# Editing an antibody Fv against a Thermoflexus toxin

The target is the cytotoxic translational repressor of a toxin-antitoxin stability system from Thermoflexus.

Target sequence: MLTIRFSRKALKDLERLPTKHRQQILEHIALLAEEANPRLTKIRHDRGLLLSHRAGEYRLYVQRGRGLLQILGIRKRNDAYR

Starting Fv, numbered sequentially along each chain: VH: EVQLVESGGGLVQPGGSLRLSCAASGFDISNEVMHWVRQAPGKGLEWVGWIYASSGSADYADSVKGRFTISADTSKNTAYLQMNSLRAEDTAVYYCARLLPFRNYWGQGTLVTVSS VL: DIQMTQSPSSLSASVGDRVTITCRASQDIYLFLAWYQQKPGKAPKLLIYSSKILKSGVPSRFSGSGSGTDFTLTISSLQPEDFATYYCQQYVSRPYTFGQGTKVEIK

Backbone model:
Amino acid sequence: MLTIRFSRKALKDLERLPTKHRQQILEHIALLAEEANPRLTKIRHDRGLLLSHRAGEYRLYVQRGRGLLQILGIRKRNDAYR
Amino acid sequence: EVQLVESGGGLVQPGGSLRLSCAASGFDISNEVMHWVRQAPGKGLEWVGWIYASSGSADYADSVKGRFTISADTSKNTAYLQMNSLRAEDTAVYYCARLLPFRNYWGQGTLVTVSS
Amino acid sequence: DIQMTQSPSSLSASVGDRVTITCRASQDIYLFLAWYQQKPGKAPKLLIYSSKILKSGVPSRFSGSGSGTDFTLTISSLQPEDFATYYCQQYVSRPYTFGQGTKVEIK
Repeated sequence: MLTIRFSRKALKDLERLPTKHRQQILEHIALLAEEANPRLTKIRHDRGLLLSHRAGEYRLYVQRGRGLLQILGIRKRNDAYR
Repeated sequence: EVQLVESGGGLVQPGGSLRLSCAASGFDISNEVMHWVRQAPGKGLEWVGWIYASSGSADYADSVKGRFTISADTSKNTAYLQMNSLRAEDTAVYYCARLLPFRNYWGQGTLVTVSS
Repeated sequence: DIQMTQSPSSLSASVGDRVTITCRASQDIYLFLAWYQQKPGKAPKLLIYSSKILKSGVPSRFSGSGSGTDFTLTISSLQPEDFATYYCQQYVSRPYTFGQGTKVEIK
């Protein structure tokens, strides 16, 4: 289980979300911190780079390491189509 | 229906050992973090430790580290708490639980009494 | 470890009273706070998570507020079934620590 930390940008992103979507995002973050794995849709892995996780209409940008889950940004997907 | 059922509690002398079981039903513990939480009579809740059942990775509160071991048998959908070198202060009701709010389930607890 | 400090440790109240319980975290836990109710001989029951979200089936007289380090549980009109001990818990980092509890008793 990882300790959750938010960047200033990610906190501002979170505050702009509609209440229902903010709740969904917080639940996804708690799951990611527990290292519960296969229920999470898409994680892009690069050494020393940004990981992304799809949370409904949004994408979480995170960094994992040294017992931390750092939340770096939350962006709405412009493309509902992939 | 999700259920967690603890068993194995009882009376034991200081320095003794007990093994508690937590049988899960209604979900598969393989991809879950299972927690043990205890409560001394008349006192608050104290986290004991956790296990990620599929990997066997576990961690413990400082108060029990080196004396308690958490394990899981995913084929039996069961987690275990092995308690060694028991002390009077280990007297408590022991719960197994899922602690994420959207997957929050607790067993009924099993009483462990450590007394001469 | 993140320490969780509840206030008061106990209180006496009458049916119909407004009850407020506070919880302070030793460091920023954002919104990752849960409130539990526990009655004697029973396991804790989750009431509120993410600081202010009521779990399904929890009466609307319960509410939560706060973020960061200071949080509040409020019962707007205390009912006979609400006499219990209440715990806060953080779930931002392990160990997932609990407050020491607040016992709500009949006056």

All structures and binding effects here are computed predictions rather than measurements.

## 1. VH F102I and VL Y30F

VH Phe102, in CDR-H3, rests on target helix residues Glu27, Ala30 and Leu31. VL Tyr30, in CDR-L1, touches target Arg5, Phe6 and Leu11 and hydrogen-bonds to the Phe6 backbone. The predicted verdict on this pair is a large loss against the starting design.

The mutant cannot be placed reliably, so there are no new contacts to read. Losing the tyrosine hydroxyl could matter, as could trading a flat ring for branched isoleucine.

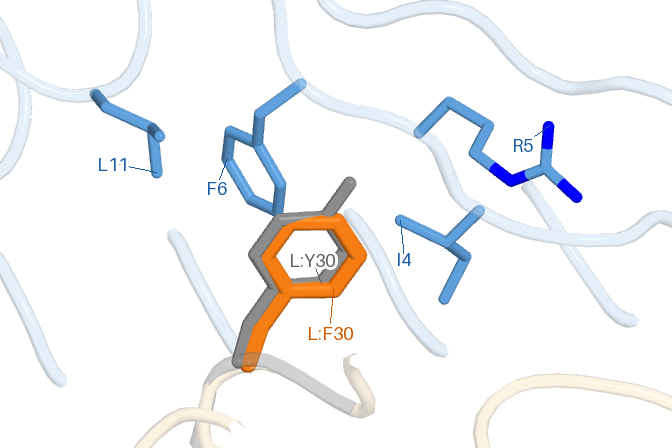
VL Y30F laid onto the earlier design's pose near target Ile4, Arg5, Phe6 and Leu11, with the old side chain gray, the new one orange and target residues blue. Each close-up shows one of several predicted models, with close polar atoms joined by dashes; only those that persist from model to model count as bonds in the text.

## 2. VH R98L and VH L100G

In CDR-H3, VH Arg98 forms a salt bridge with target Glu34, while VH Leu100 lies against target Ala30, Leu31 and Glu34. Compared with the starting design, these edits are predicted to reduce affinity sharply.

No trustworthy binding pose emerges. Removing a charge pair and a hydrophobic side chain together probably strips support from the target helix, and glycine may also loosen the loop.

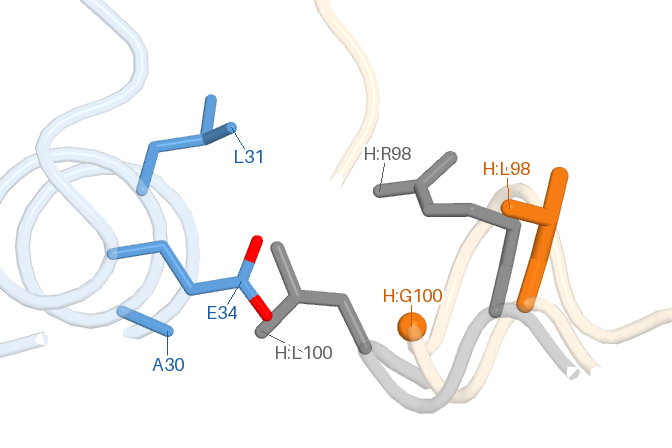
VH R98L and L100G laid onto the earlier design's pose, with target Ala30, Leu31 and Glu34.

## 3. VH W50I and VH L100Y

VH Trp50, in CDR-H2, contacts target Met1, and VH Leu100 covers target Ala30, Leu31 and Glu34. With both edits in place, the modelled binder falls far short of the starting design.

Its position on the target is uncertain. Isoleucine may offer the methionine too little surface, or tyrosine may crowd the helix.

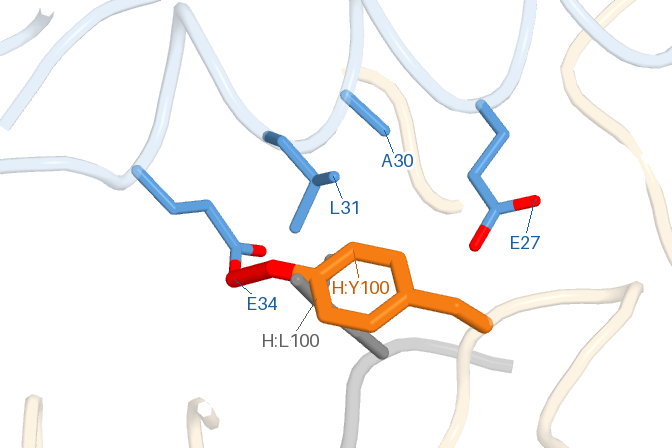
VH L100Y with target Glu27, Ala30, Leu31 and Glu34.

## 4. VL V92A and VL Y96L

Both sites are in CDR-L3. VL Val92 touches target Ile4 and shares a backbone hydrogen bond with it, and VL Tyr96 contacts target Met1. Think of this pair as a predicted upgrade to binding; the mutant becomes the current lead.

VL Ala92 gives up the packing but keeps the backbone bond, and VL Leu96 still meets target Met1. New hydrogen bonds join VL Tyr49 to target Glu27 and the VL Arg94 backbone to target Thr3. Smaller side chains may let the loop settle along the target strand, though neither edit can be credited alone.

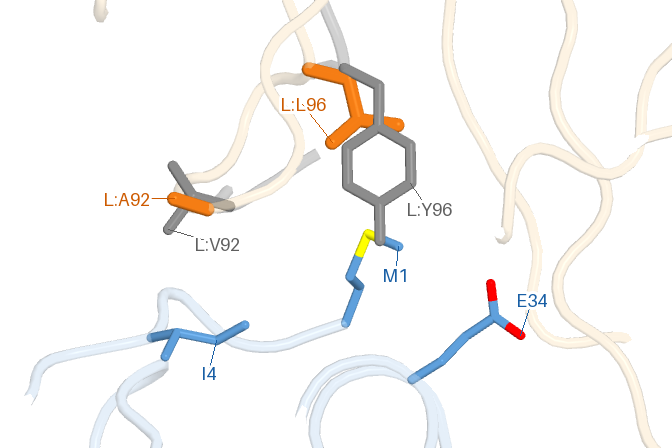
VL V92A and Y96L with target Met1, Ile4 and Glu34.

## 5. VH Y52N and VL Y30L

VH Tyr52, in CDR-H2, leans on target Ala36. VL Tyr30 spans target Arg5, Phe6 and Leu11 and bonds to the Phe6 backbone. The model suggests that these edits severely hinder recognition relative to the current lead.

VH Asn52 only grazes target Ala36. VL Leu30 retains target Phe6 and Leu11 but loses Arg5 and the hydrogen bond, so hydrophobicity alone may be insufficient there.

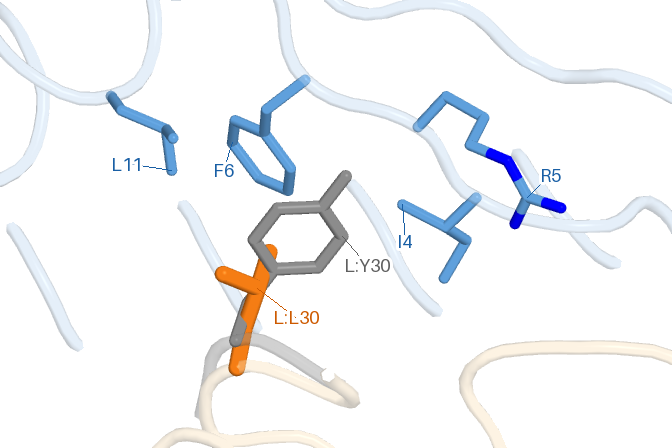
VL Y30L with target Ile4, Arg5, Phe6 and Leu11.

## 6. VH F102R and VL L96Y

In the current lead, VH Phe102 touches target Glu27 and Leu31, and VL Leu96 touches target Met1. The computed verdict is a loss.

VH Arg102 forms a salt bridge with target Glu27 but leaves Leu31. The restored VL Tyr96 keeps target Met1, and both it and VH His35 hydrogen-bond to target Glu34. However, the VL Arg94 backbone bond to target Thr3 disappears. The new polar contacts may not repay these losses and the cost of shedding water.

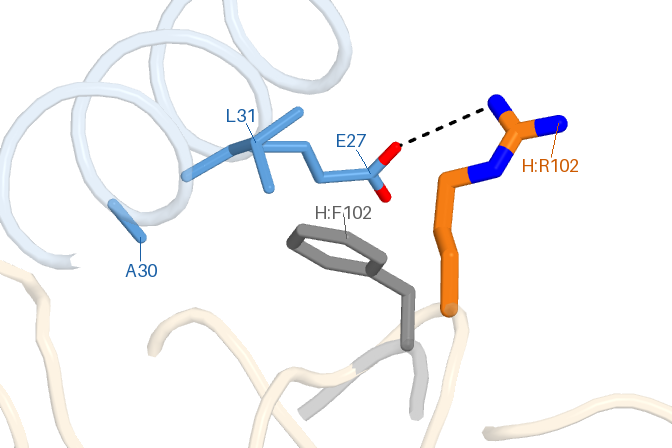
VH F102R with target Glu27, Ala30 and Leu31.

## 7. VL K52E and VL I53F

In CDR-L2, VL Lys52 has no consistent partner, and VL Ile53 touches target Gln23. Compared with the current lead, the pair is predicted to enhance affinity, and both edits are carried forward.

VL Glu52 forms a salt bridge with target Arg22, VL Phe53 covers target Thr19 as well as Gln23, and VL Ser50 now meets target Leu26. A complementary charge and a broader side chain plausibly extend the grip along the helix, though their shares cannot be separated.

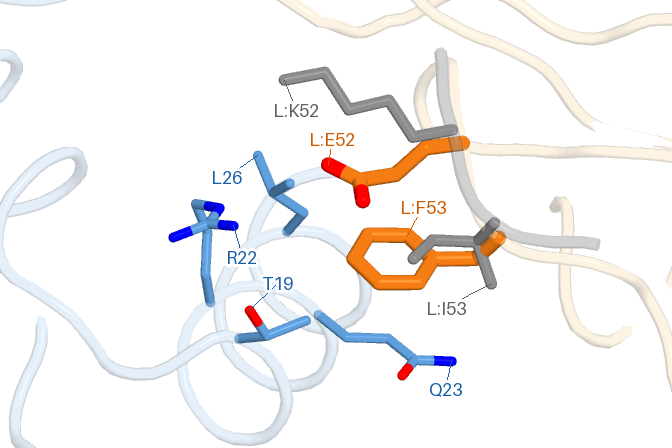
VL K52E and I53F with target Thr19, Arg22, Gln23 and Leu26.

## 8. VH L100F and VL F32L

VH Leu100 contacts target Ala30, Leu31 and Glu34. VL Phe32, in CDR-L1, sits among target Ile4, Phe6, Leu26 and Ile29, where strand meets helix. With these edits, the binder is expected to underperform the current lead.

VH Phe100 touches target Met1 and Glu34 but leaves Ala30 and Leu31, while VL Leu32 reaches only target Ile4. Both swaps stay hydrophobic, which points to shape as the likely problem.

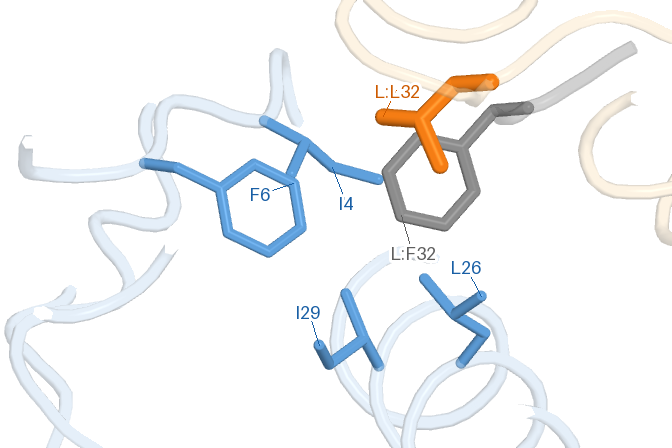
VL F32L with target Ile4, Phe6, Leu26 and Ile29.

## 9. VH P101L and VL F32L

VH Pro101, in CDR-H3, just brushes target Ala30, while VL Phe32 bridges the target's strand and helix. This combination amounts to a predicted downgrade from the current lead.

VH Leu101 gains packing against target Glu27 and Ala30, but VL Leu32 holds only target Ile4 and Phe6. VL Tyr30 also loses its bond to the target backbone. Leucine seems too small to bridge that gap, and removing the proline may reshape CDR-H3.

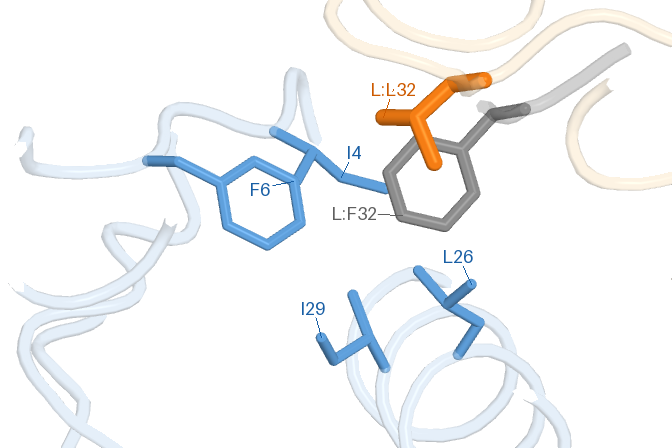
VL F32L beside target Ile4, Phe6, Leu26 and Ile29.

## 10. VH Y52L and VL R94S

VH Tyr52 touches target Ala36 and, in the current lead, hydrogen-bonds to the target Met1 backbone. VL Arg94, in CDR-L3, bonds through its own backbone to target Thr3. The model suggests that these edits leave recognition about the same, so the current lead stays.

VH Leu52 keeps the packing without the hydrogen bond, and VL Ser94 keeps the backbone bond. VH Glu32 no longer lies close to target Glu34, and relief of that repulsion might offset the lost contacts.

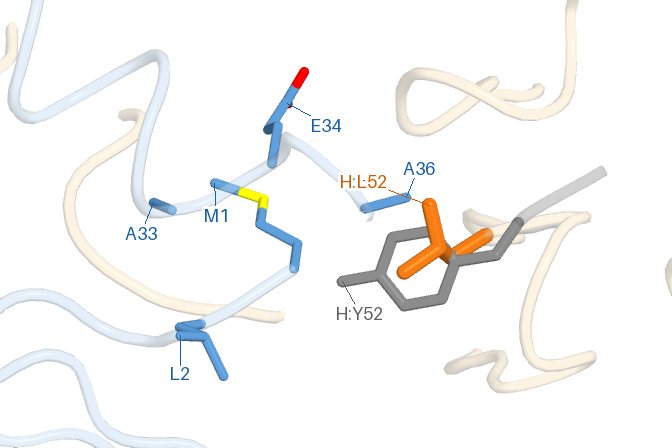
VH Y52L with target Met1, Leu2, Ala33, Glu34 and Ala36.

## 11. VH L100F and VL R94S

VH Leu100 rests on target Ala30, Leu31 and Glu34, and the VL Arg94 backbone bonds to target Thr3. Against the current lead, the predicted verdict is a loss.

VH Phe100 misses target Leu31, and VL Ser94 only skims target Met1 and Thr3. Since VL R94S is tolerated in mutant 10, suspicion falls on the bulkier ring, although no mutant tests it alone.

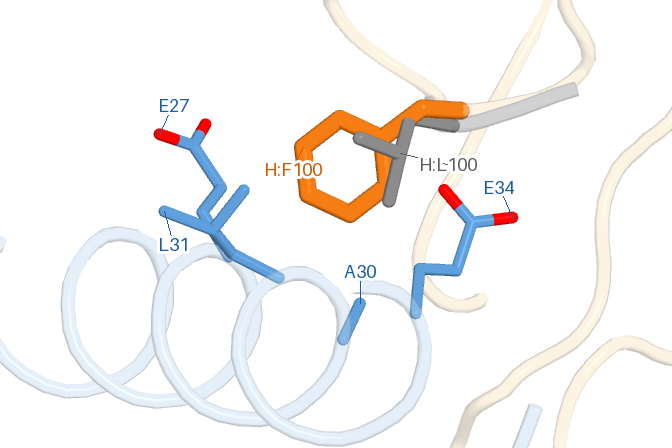
VH L100F with target Glu27, Ala30, Leu31 and Glu34.

## 12. VH F102R and VL L96Y

The edits of mutant 6 return, now alongside VL Glu52 and Phe53. Beforehand, VH Phe102 contacts target Glu27 and Leu31, and VL Leu96 contacts target Met1. The pair is predicted to roughly preserve the current lead's affinity and is not adopted.

VH Arg102 touches target Glu27 without a salt bridge. VL Tyr96 keeps target Met1 and adds a hydrogen bond to Glu34. The VL Arg94 bond to target Thr3 survives this time, which may help, but the contacts do not fully explain the different outcome.

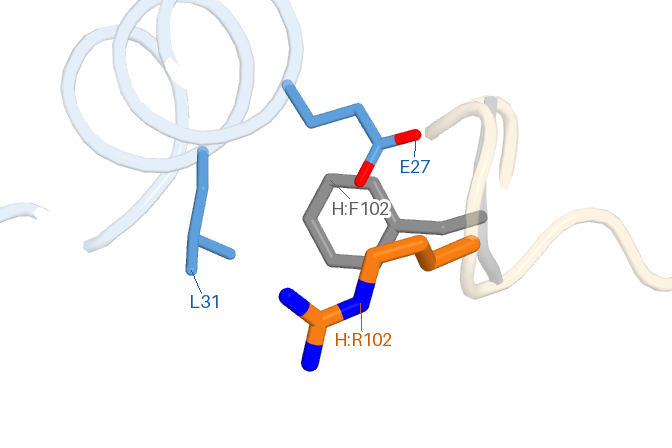
VH F102R with target Glu27 and Leu31.

## 13. VL Y30V and VL F32M

VL Tyr30 lies across target Arg5, Phe6 and Leu11, hydrogen-bonding to the first two. VL Phe32 contacts target Ile4, Phe6, Leu26 and Ile29. With both rings replaced, the modelled binder trails the current lead by a wide margin.

VL Val30 touches target Phe6 and Leu11 with neither hydrogen bond, and VL Met32 retains only target Ile4 and Leu26. The aliphatic replacements apparently cannot cover this patch as the rings do.

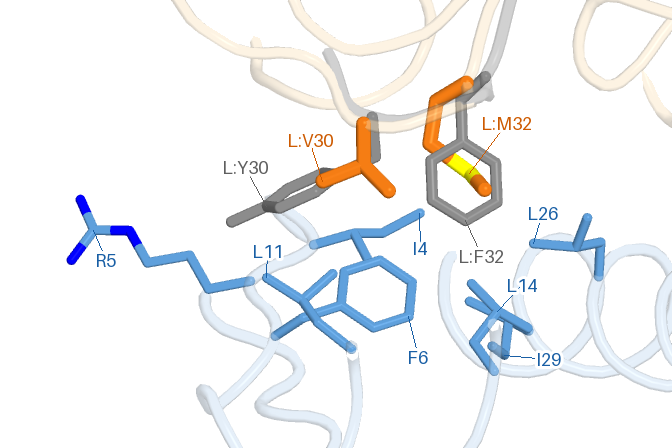
VL Y30V and F32M with target Ile4, Arg5, Phe6, Leu11, Leu14, Leu26 and Ile29.

## 14. VL Y30S and VL Y91N

VL Tyr30 engages target Arg5, Phe6 and Leu11, while VL Tyr91, in CDR-L3, rests on target Ala30. Think of these edits as a major predicted downgrade from the current lead.

VL Ser30 contacts only target Phe6, VL Asn91 scarcely reaches target Ile4, and the VL Arg94 bond to target Thr3 is lost. Serine has a hydroxyl too, but is probably too short to put it where tyrosine does.

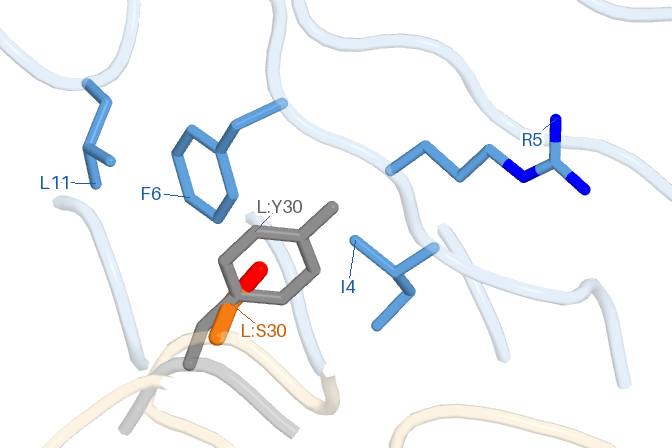
VL Y30S with target Ile4, Arg5, Phe6 and Leu11.

## 15. VH F102L and VL S93T

VH Phe102 touches target Glu27 and Leu31, and VL Ser93, in CDR-L3, hydrogen-bonds to target Thr3. The model suggests essentially no effect on recognition, so the current lead stays.

VH Leu102 keeps only target Glu27, while VH Pro101 closes on target Ala30. VL Thr93 rests against target Thr3 and hydrogen-bonds to Arg5 instead. These exchanges may simply cancel.

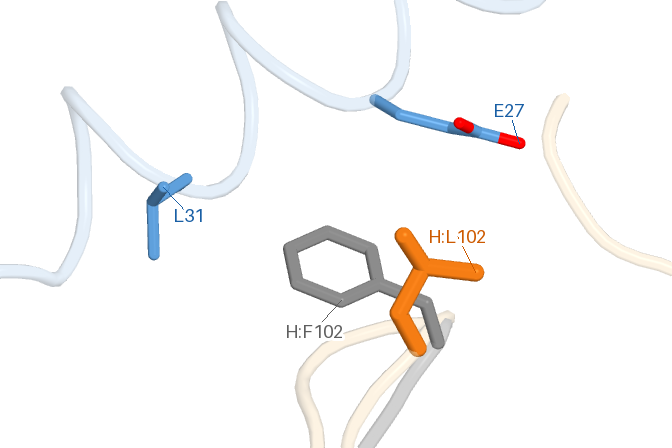
VH F102L with target Glu27 and Leu31.

## What the predictions favor

The best design overall is mutant 7, carrying VL K52E, I53F, V92A and Y96L. It has a confidently modelled interface and is predicted to bind far better than the start.

Final sequence: VH: EVQLVESGGGLVQPGGSLRLSCAASGFDISNEVMHWVRQAPGKGLEWVGWIYASSGSADYADSVKGRFTISADTSKNTAYLQMNSLRAEDTAVYYCARLLPFRNYWGQGTLVTVSS VL: DIQMTQSPSSLSASVGDRVTITCRASQDIYLFLAWYQQKPGKAPKLLIYSSEFLKSGVPSRFSGSGSGTDFTLTISSLQPEDFATYYCQQYASRPLTFGQGTKVEIK

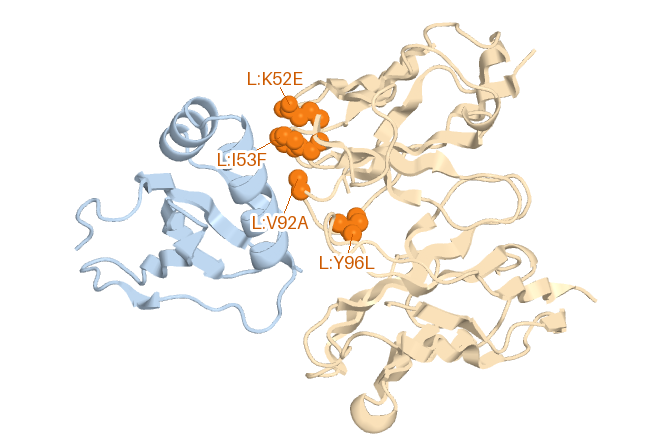
The whole final complex, with the target pale blue, the binder pale orange and side chains that differ from the start as orange spheres.

Because the edits come in pairs, single-position preferences are inferences. The predictions favor tyrosine at VL 30, for packing plus hydrogen bonds to the target strand, and phenylalanine at VL 32, to span strand and helix. At VH 100 they favor leucine against target Ala30, Leu31 and Glu34. Every mutant that alters one of these three fares worse.

They also favor an acidic VL 52 facing target Arg22 together with an aromatic VL 53, and a small VL 92 paired with leucine at VL 96, keeping CDR-L3's backbone bonds to target Thr3 and Ile4. VH 52, VH 102, VL 93 and VL 94 tolerate change in some combinations. The predictions argue against replacing the CDR-L1 rings, putting glycine or an aromatic at VH 100, and assuming that an extra salt bridge will make up for lost packing.